Substitutions in a minibinder against a HicB family antitoxin

The starting design is a helical minibinder of 65 residues that rests its first and third helices on the target, a bacterial HicB family antitoxin from a type II toxin-antitoxin system.

Target sequence: MMNYKGYIGKVEFDDEQHIFVGEVINTRTVITFQGSSVKELEEEFKNSVEDYLEWCKEDGVEYEKPYSGKFNVRINPQLHQRAAVGAKMLGMSLNSFLIKSLEDELNLMHI

Starting design: MDERRLLERMADRIIAFFRKQYDADDARELRERLEAIIERLLDIESPRSVHRAMLRAVLAFQHSR

Here is the predicted structure of the unmutated complex.
Amino acid sequence: MMNYKGYIGKVEFDDEQHIFVGEVINTRTVITFQGSSVKELEEEFKNSVEDYLEWCKEDGVEYEKPYSGKFNVRINPQLHQRAAVGAKMLGMSLNSFLIKSLEDELNLMHI
Amino acid sequence: MDERRLLERMADRIIAFFRKQYDADDARELRERLEAIIERLLDIESPRSVHRAMLRAVLAFQHSR
């Protein structure tokens, strides 16, 4: 996937129009773009993000910060050990176990 | 031949993405606004320019909700 200023673009091929179509996937904001070559697609992606940021400035609206999906946490060493044991019991990596745990909690909150 | 068809598919993709996060009534209203933009600008502006106008309308719609 493409990345510009932290915005992540996902691309698909439109076989009816014979072009590539793209969208930003890490914001609620709708940002789309398209291109018929890799070069054009990359330029259009960058331009669409810049267009969005420019509109935020013009309208006095704070832009939506794109989430990277990466962050650091610091947890109690005993909690860390318990998480590692739990992940192993479920046949999961620690990372997958943490993802599942976050998803479960957010689903309970209806988020 | 088919700047209109291209723009209609762009609008449909915008709505498909929008619909992932907003209800059907909002999506229907937004689609009508995008169609009006296409009708107004199709023979006056390039497809890229019309696409940008549609995205600006989506931003305004999302911000007002």

All structures and outcomes here come from computation, and no affinity has been measured. Residues belong to the binder unless identified as the target's.

On helix 1, Arg5, Arg9, Arg13 and Lys20 pair with acidic target side chains, Phe17 and Phe18 lie against target Val30, and Gln21 hydrogen-bonds to target Arg28. On helix 3, Arg48, Arg52 and Arg56 form further salt bridges, Leu59 meets target Tyr52 and Trp55, and His51 and Gln62 supply hydrogen bonds. Each round alters the incumbent, the best design so far, and is judged against it.

Round 1. Q: What is the likely effect of aspartate in place of Lys20 and isoleucine in place of Arg48? A: Likely a loss in binding. Asp20 gives up the salt bridge to target Glu23, and Ile48 touches target Glu44 without pairing with its charge. Arg52 also switches from target Asp51 to Glu44. Removing positive charges beside acids plausibly explains the loss, though neither substitution is tested alone.

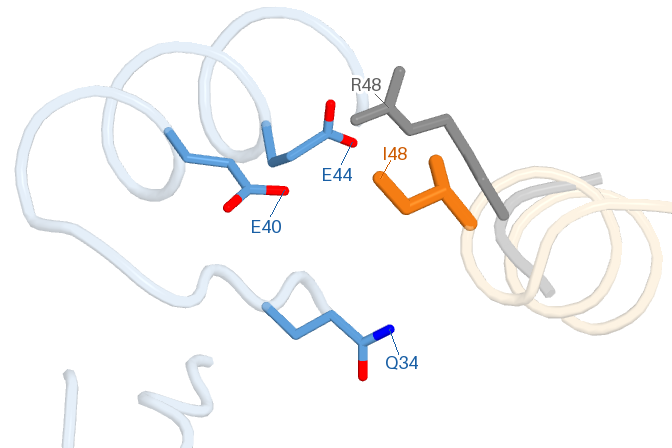
Isoleucine (orange) in place of Arg48 (gray), with target Gln34, Glu40 and Glu44 in blue. Throughout, dashed lines are the polar contacts of just the one model drawn; the text goes by what most predictions agree on, which may be fewer bonds.

Round 2. Q: Do alanine in place of Leu30 and lysine in place of Leu59 reduce affinity for the target? A: No, they raise the predicted affinity, and both are carried forward. Position 30, on helix 2, has no lasting target contact before or after. Lys59 keeps leucine's packing against target Tyr52 and Trp55, adds target Thr29 and Cys56, and forms a salt bridge with target Asp59. Arg56 now reaches that acid too, and Leu55 meets target Val30. Lysine's hydrocarbon stem and charged tip seem suited to an aromatic patch edged by acid, but the gain belongs to the pair.

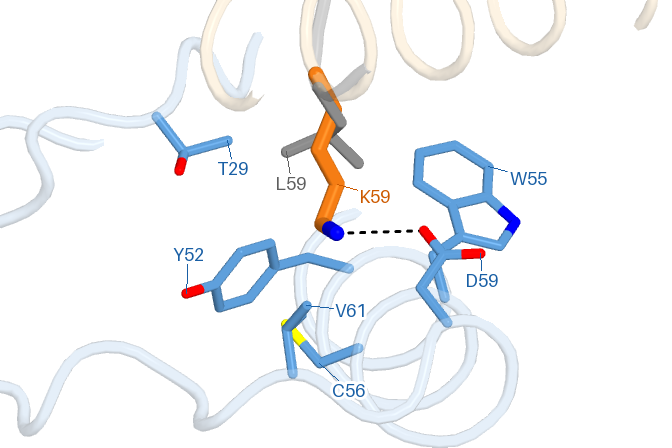
Lysine in place of Leu59, with target Thr29, Tyr52, Trp55, Cys56 and Asp59.

Round 3. Q: Is binding diminished with glutamate in place of Phe18 and asparagine in place of Arg56? A: Yes, predicted binding is greatly diminished. Glu18 loses a marginal contact with target Val30. Arg56 lies on target Trp55 and pairs with target Glu58 and Asp59, whereas Asn56 hydrogen-bonds to target Gln17 in a different binding orientation. Either substitution could contribute to the move.

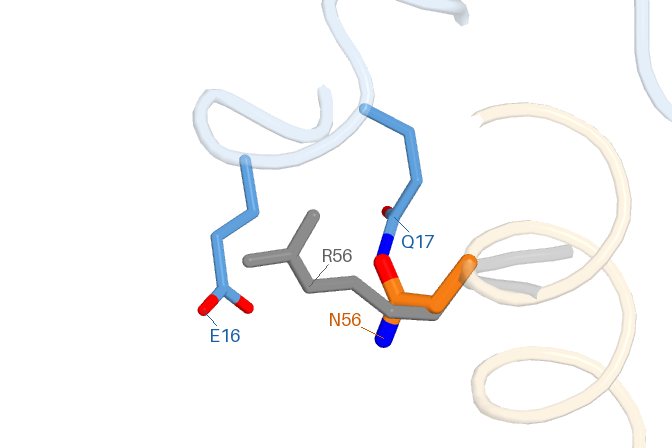
Asparagine in place of Arg56 near target Glu16 and Gln17, with the old binder overlaid on the new pose.

Round 4. Q: Does asparagine in place of Leu55 help, hurt or make no difference? A: It is predicted to hurt badly. Leucine sits against target Val30 and Trp55. Asparagine keeps the tryptophan contact and hydrogen-bonds to target Thr32 but leaves the valine, while His51 loses its bond to target Gln34. The new bonds probably cannot repay the cost of taking a polar amide out of water and giving up hydrophobic packing.

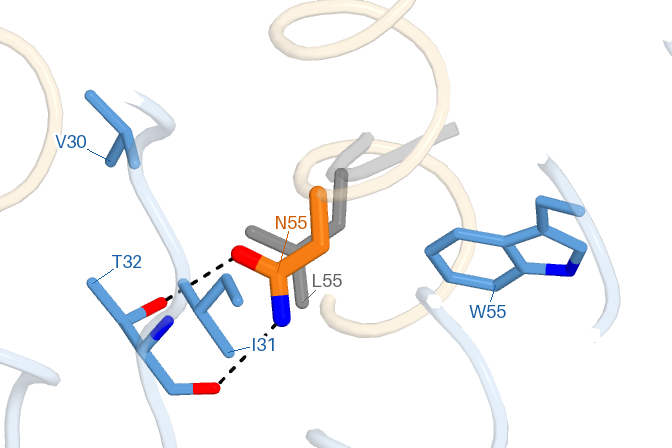
Asparagine in place of Leu55, with target Val30, Ile31, Thr32 and Trp55.

Round 5. Q: Is leucine in place of Met10 bad news for binding? A: Yes, the prediction is unfavorable. Both side chains touch target Gln34, but on helix 3, Leu55 parts from target Val30 and Lys59 from target Thr29. Branched leucine may seat the binder less well than flexible methionine, although the local contact does not explain the result.

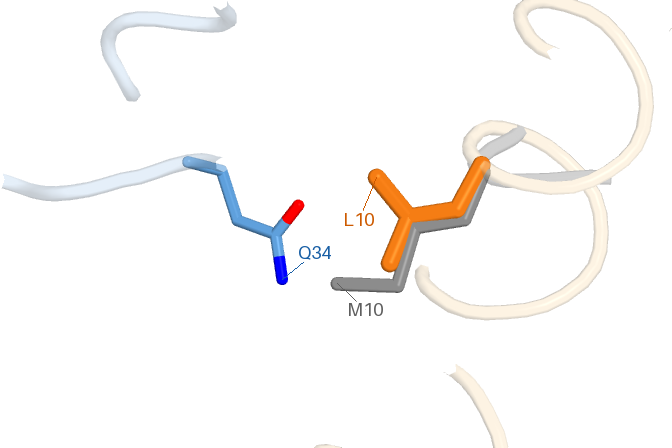
Leucine in place of Met10, with target Gln34.

Round 6. Q: What is the likely effect of tyrosine in place of Arg56? A: Likely a large loss in binding. Tyrosine still lies against target Trp55 but cannot form the salt bridges to target Glu58 and Asp59. Arg5 also loses target Glu16, and Ile14 and Leu55 lose target Val30. Packing without positive charge appears insufficient here.

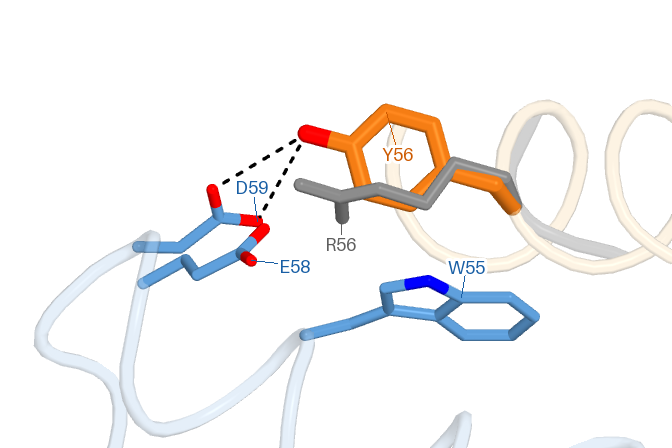
Tyrosine in place of Arg56, with target Trp55, Glu58 and Asp59.

Round 7. Q: Does aspartate in place of Arg56 reduce affinity? A: Yes, computed affinity falls sharply. All of arginine's contacts disappear, and the binder docks differently, with Asp56 hydrogen-bonded to target Gln17. Repulsion from target Glu58 and Asp59 may add to the cost of losing the salt bridges.

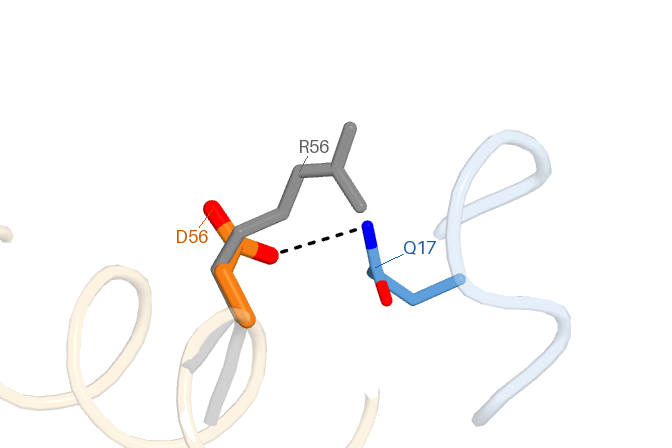
Aspartate in place of Arg56 near target Gln17, with the old binder overlaid on the new pose.

Round 8. Q: Is binding diminished with valine in place of Phe17? A: No, predicted binding is enhanced, and Val17 joins the incumbent. Valine keeps the contacts with target Glu23 and Val30, and nearby Ile14 now reaches target Thr32. A compact aliphatic side chain may fit against these strand and loop residues more easily than a bulky ring.

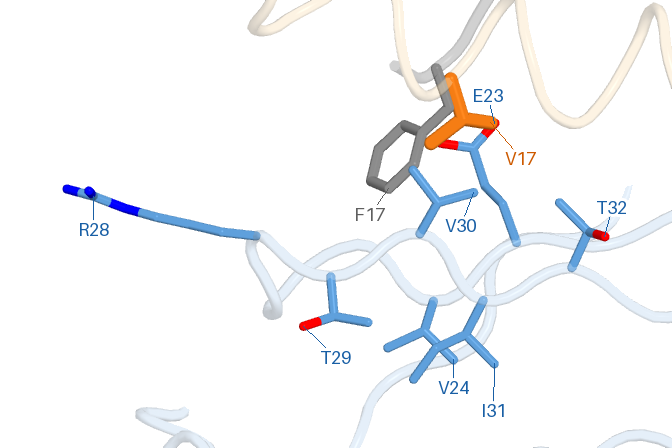
Valine in place of Phe17, with target Glu23, Val30 and Thr32.

Round 9. Q: How does histidine in place of Gln21 rate: helpful, harmful or neutral? A: Harmful, by prediction. Histidine stays against target Arg28 but loses glutamine's hydrogen bond to its backbone. Arg52 and Leu55 also leave target Trp55, which His63 now touches, and Arg56 loses target Asp59. The ring presumably cannot reproduce the reach and angle of glutamine's amide.

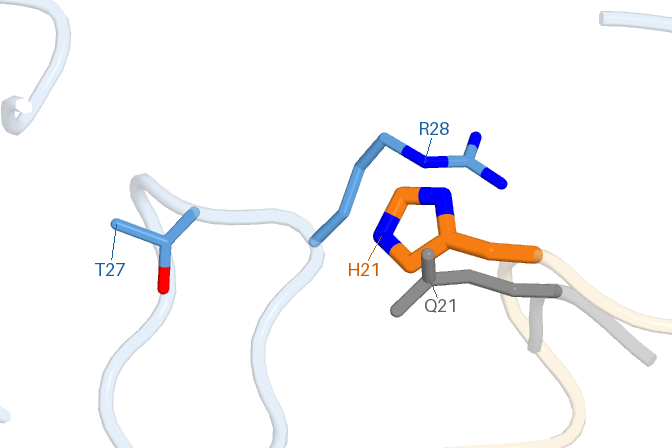
Histidine in place of Gln21, with target Thr27 and Arg28.

Round 10. Q: Is histidine in place of Arg9 bad news for binding? A: Yes, weaker binding is expected. Arginine forms salt bridges with target Asp14 and Glu16. Histidine keeps a contact with target Gln17 but offers target Asp14 only a hydrogen bond, and Arg13 loses its bridge to that acid. A shorter, mostly neutral side chain seems a poorer match for this acidic stretch.

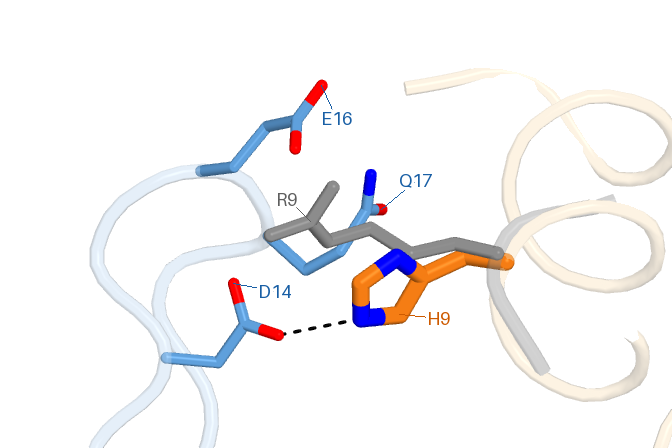
Histidine in place of Arg9, with target Asp14, Glu16 and Gln17.

Round 11. Q: What is the likely effect of histidine in place of Arg52 and serine in place of Gln62? A: Likely a severe loss in binding. In the incumbent, Arg52 pairs with target Asp51 and leans on target Trp55, while Gln62 hydrogen-bonds to the target backbone at Arg28 and Val30. Shorter side chains might fail to span these gaps, but the variant cannot be placed reliably, so its contacts are unknown.

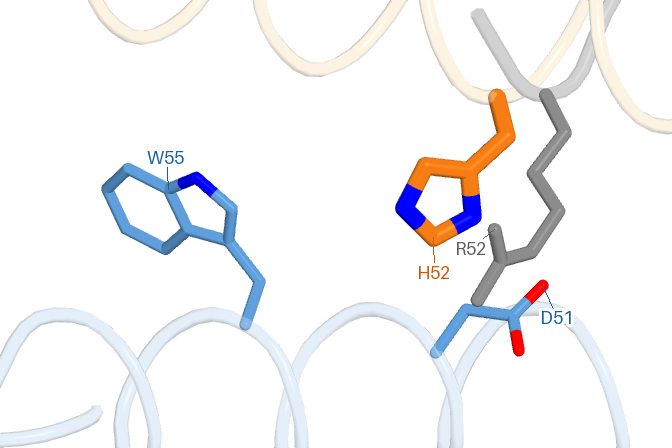
Histidine in place of Arg52, with target Asp51 and Trp55.

Round 12. Q: Do threonine in place of Ile14 and histidine in place of Lys20 reduce affinity? A: Yes, modelled affinity drops steeply. Position 14 trades packing against target Thr32 for a hydrogen bond, His20 loses the salt bridge to target Glu23, and the binder shifts. Both the lost packing and the lost charge may matter, and their shares cannot be separated.

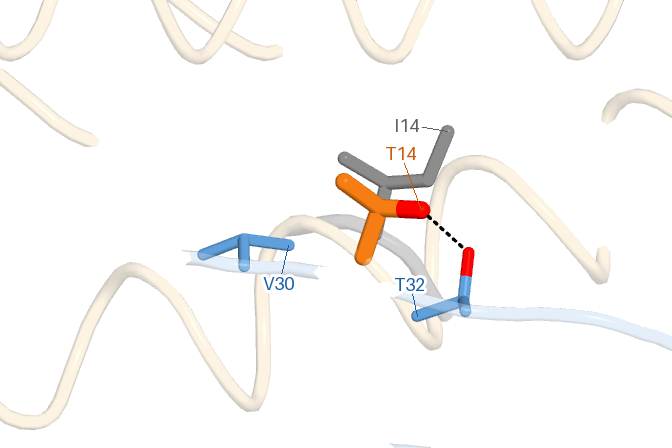
Threonine in place of Ile14, with target Val30 and Thr32.

Round 13. Q: Is binding diminished with isoleucine in place of both Arg52 and Leu55? A: Yes, it is predicted to be much diminished. The original residues together cover target Val30, Asp51 and Trp55. Isoleucine lacks arginine's charge and branches nearer the backbone than leucine, but with no trustworthy model of this complex, either explanation is conjecture.

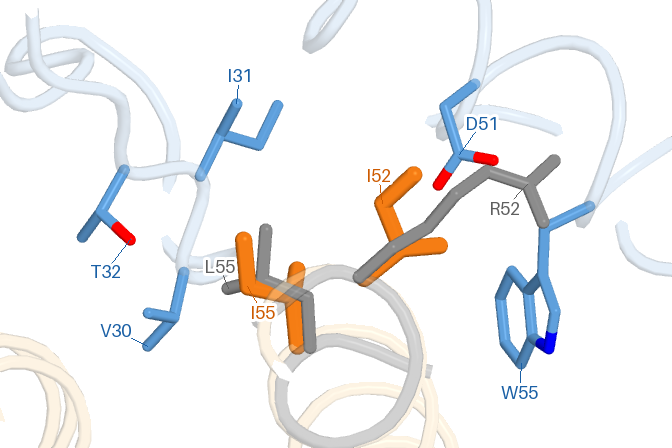
Isoleucine in place of Arg52 and Leu55, with target Val30, Thr32, Asp51 and Trp55.

Round 14. Q: Does glutamate in place of Gln21 help, hurt or make no difference? A: It hurts predicted binding greatly. Glutamate gains a salt bridge with target Arg28 but loses the bond to its backbone. On helix 3, Arg52 and Arg56 find new acidic partners, while Arg52 and Leu55 leave target Trp55 and Arg56 leaves target Asp59. Glutamine can donate a hydrogen bond and charged glutamate cannot, which suggests that the backbone bond outweighs charge pairing here.

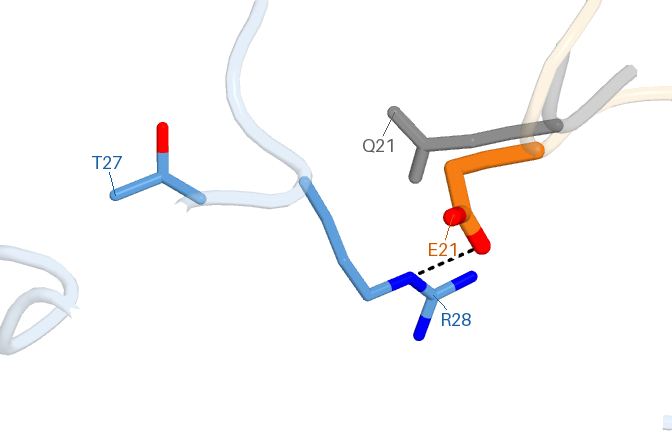
Glutamate in place of Gln21, with target Thr27 and Arg28.

Round 15. Q: Are tyrosine in place of Gln21 and phenylalanine in place of Arg56 bad news for binding? A: Yes, very bad news in the prediction. Tyr21 lies against target Thr27 and Arg28, and now bonds to the latter through its own backbone. Phe56 touches target Asp51 and Trp55 but makes no salt bridges, and Arg52 and Leu55 lose that tryptophan. The two rings apparently fail to replace the original polar interactions.

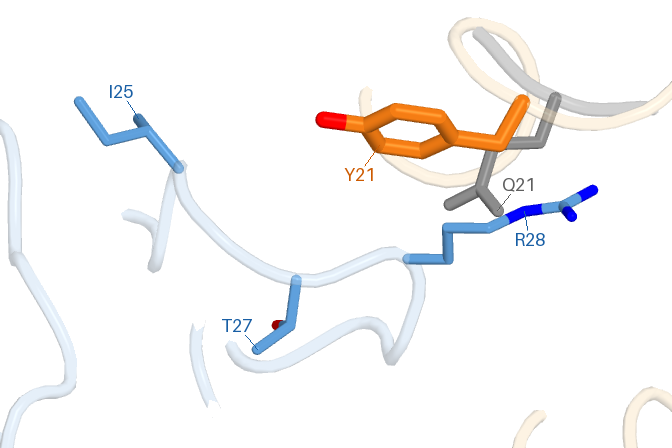
Tyrosine in place of Gln21, with target Ile25, Thr27 and Arg28.

Round 16. Q: What is the likely effect of isoleucine in place of Val17? A: Likely no real change in binding, so the incumbent keeps valine. Both residues contact target Glu23 and Val30, and the site seems to tolerate the extra carbon. Ile14 loses target Thr32 and Phe18 loses target Val30 at no evident cost, so the Ile14 contact alone is unlikely to explain round 8.

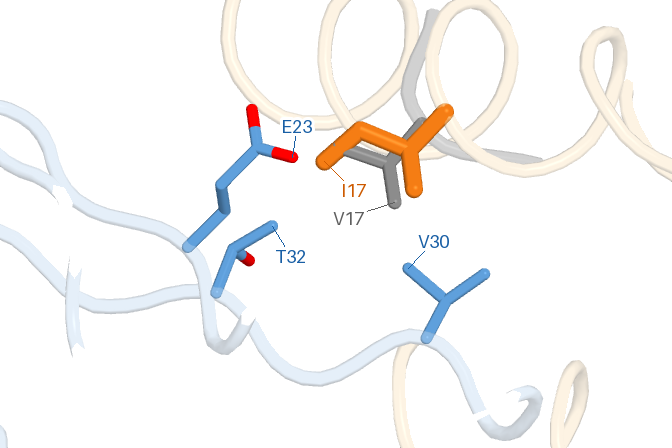
Isoleucine in place of Val17, with target Glu23, Val30 and Thr32.

Round 17. Q: Do aspartate in place of Gln21 and threonine in place of Arg56 reduce affinity? A: Yes, expected affinity is far lower. Like glutamate, Asp21 exchanges the backbone bond to target Arg28 for a salt bridge. Thr56 only grazes target Trp55 and loses both acidic partners, and Arg52 packs less well. The result agrees with the single substitutions at each position, without showing which costs more.

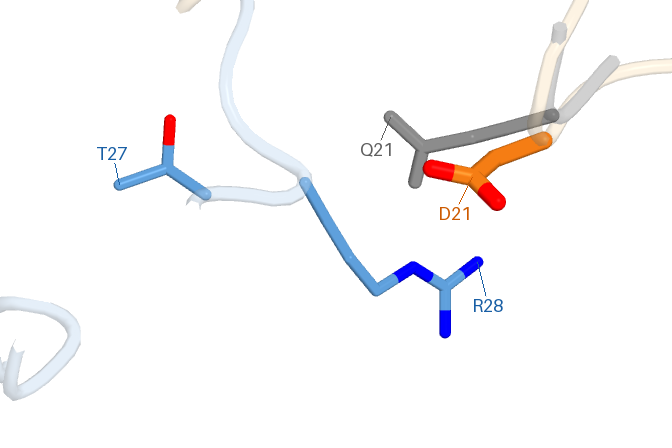
Aspartate in place of Gln21, with target Thr27 and Arg28.

Round 18. Q: Is binding diminished with leucine in place of Gln62? A: Yes, computed binding is heavily diminished. Leucine cannot make glutamine's bonds to the target backbone at Arg28 and Val30, and merely brushes that loop. Gln21 loses its own bond to the loop, and Met10 and Ile14 lose packing, suggesting that Gln62 helps seat helix 1 as well.

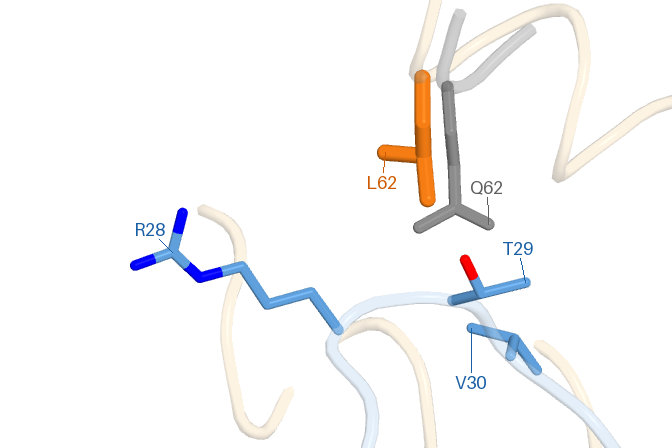
Leucine in place of Gln62, with target Arg28, Thr29 and Val30.

Round 19. Q: How does threonine in place of Leu55 rate: helpful, harmful or neutral? A: Very harmful, by prediction. No dependable arrangement emerges, so there are no new contacts to compare. Smaller and more polar than leucine, threonine probably cannot fill the hydrophobic space between target Val30 and Trp55, an inference that also fits asparagine in round 4.

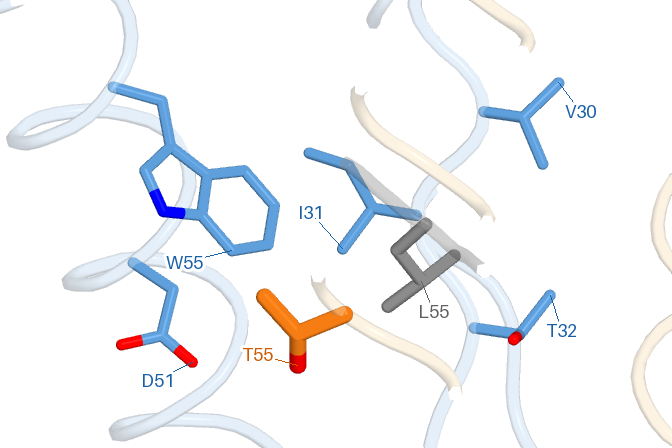
Threonine in place of Leu55 near target Val30, Thr32 and Trp55, with the variant overlaid on the incumbent's pose.

The best design overall is the incumbent from round 8, with alanine in place of Leu30, lysine in place of Leu59 and valine in place of Phe17. It is predicted to bind far better than the starting design, and its interface is modelled with confidence.

Final design: MDERRLLERMADRIIAVFRKQYDADDAREARERLEAIIERLLDIESPRSVHRAMLRAVKAFQHSR

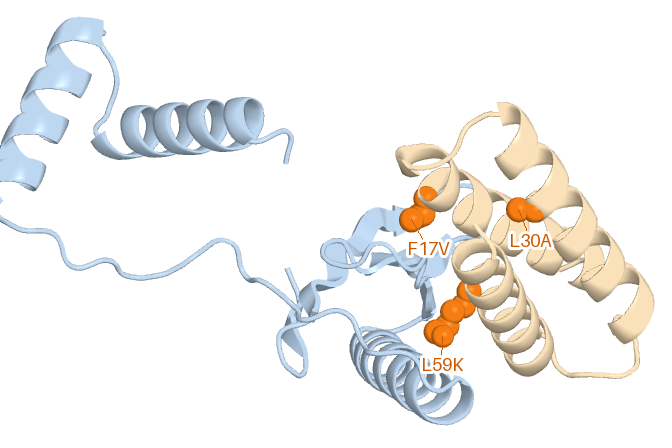
The whole final complex, with the target pale blue, the binder pale orange and the side chains that differ from the start as orange spheres.

Against this target, the predictions favor hydrophobic packing around target Val30 and Trp55, bordered by long, positively charged side chains. Leucine suits position 55, which touches both residues. Position 17 favors valine or isoleucine over phenylalanine, and position 10 methionine over leucine. Among the charges, the evidence is clearest for Arg56, facing target Glu58 and Asp59, and Arg9, facing target Asp14 and Glu16. Lys20, Arg48, Arg52 and Lys59 fit the same pattern, though they are tested only in paired substitutions. Glutamine is favored at both 21 and 62, where it bonds to the backbone of the target loop spanning Arg28 to Val30.

The predictions disfavor neutralizing or reversing those positive charges, putting a small polar residue at 55, and replacing either glutamine. A new hydrogen bond or salt bridge appears to be a poor trade when it costs the packing at 55 or a bond to the backbone of that target loop.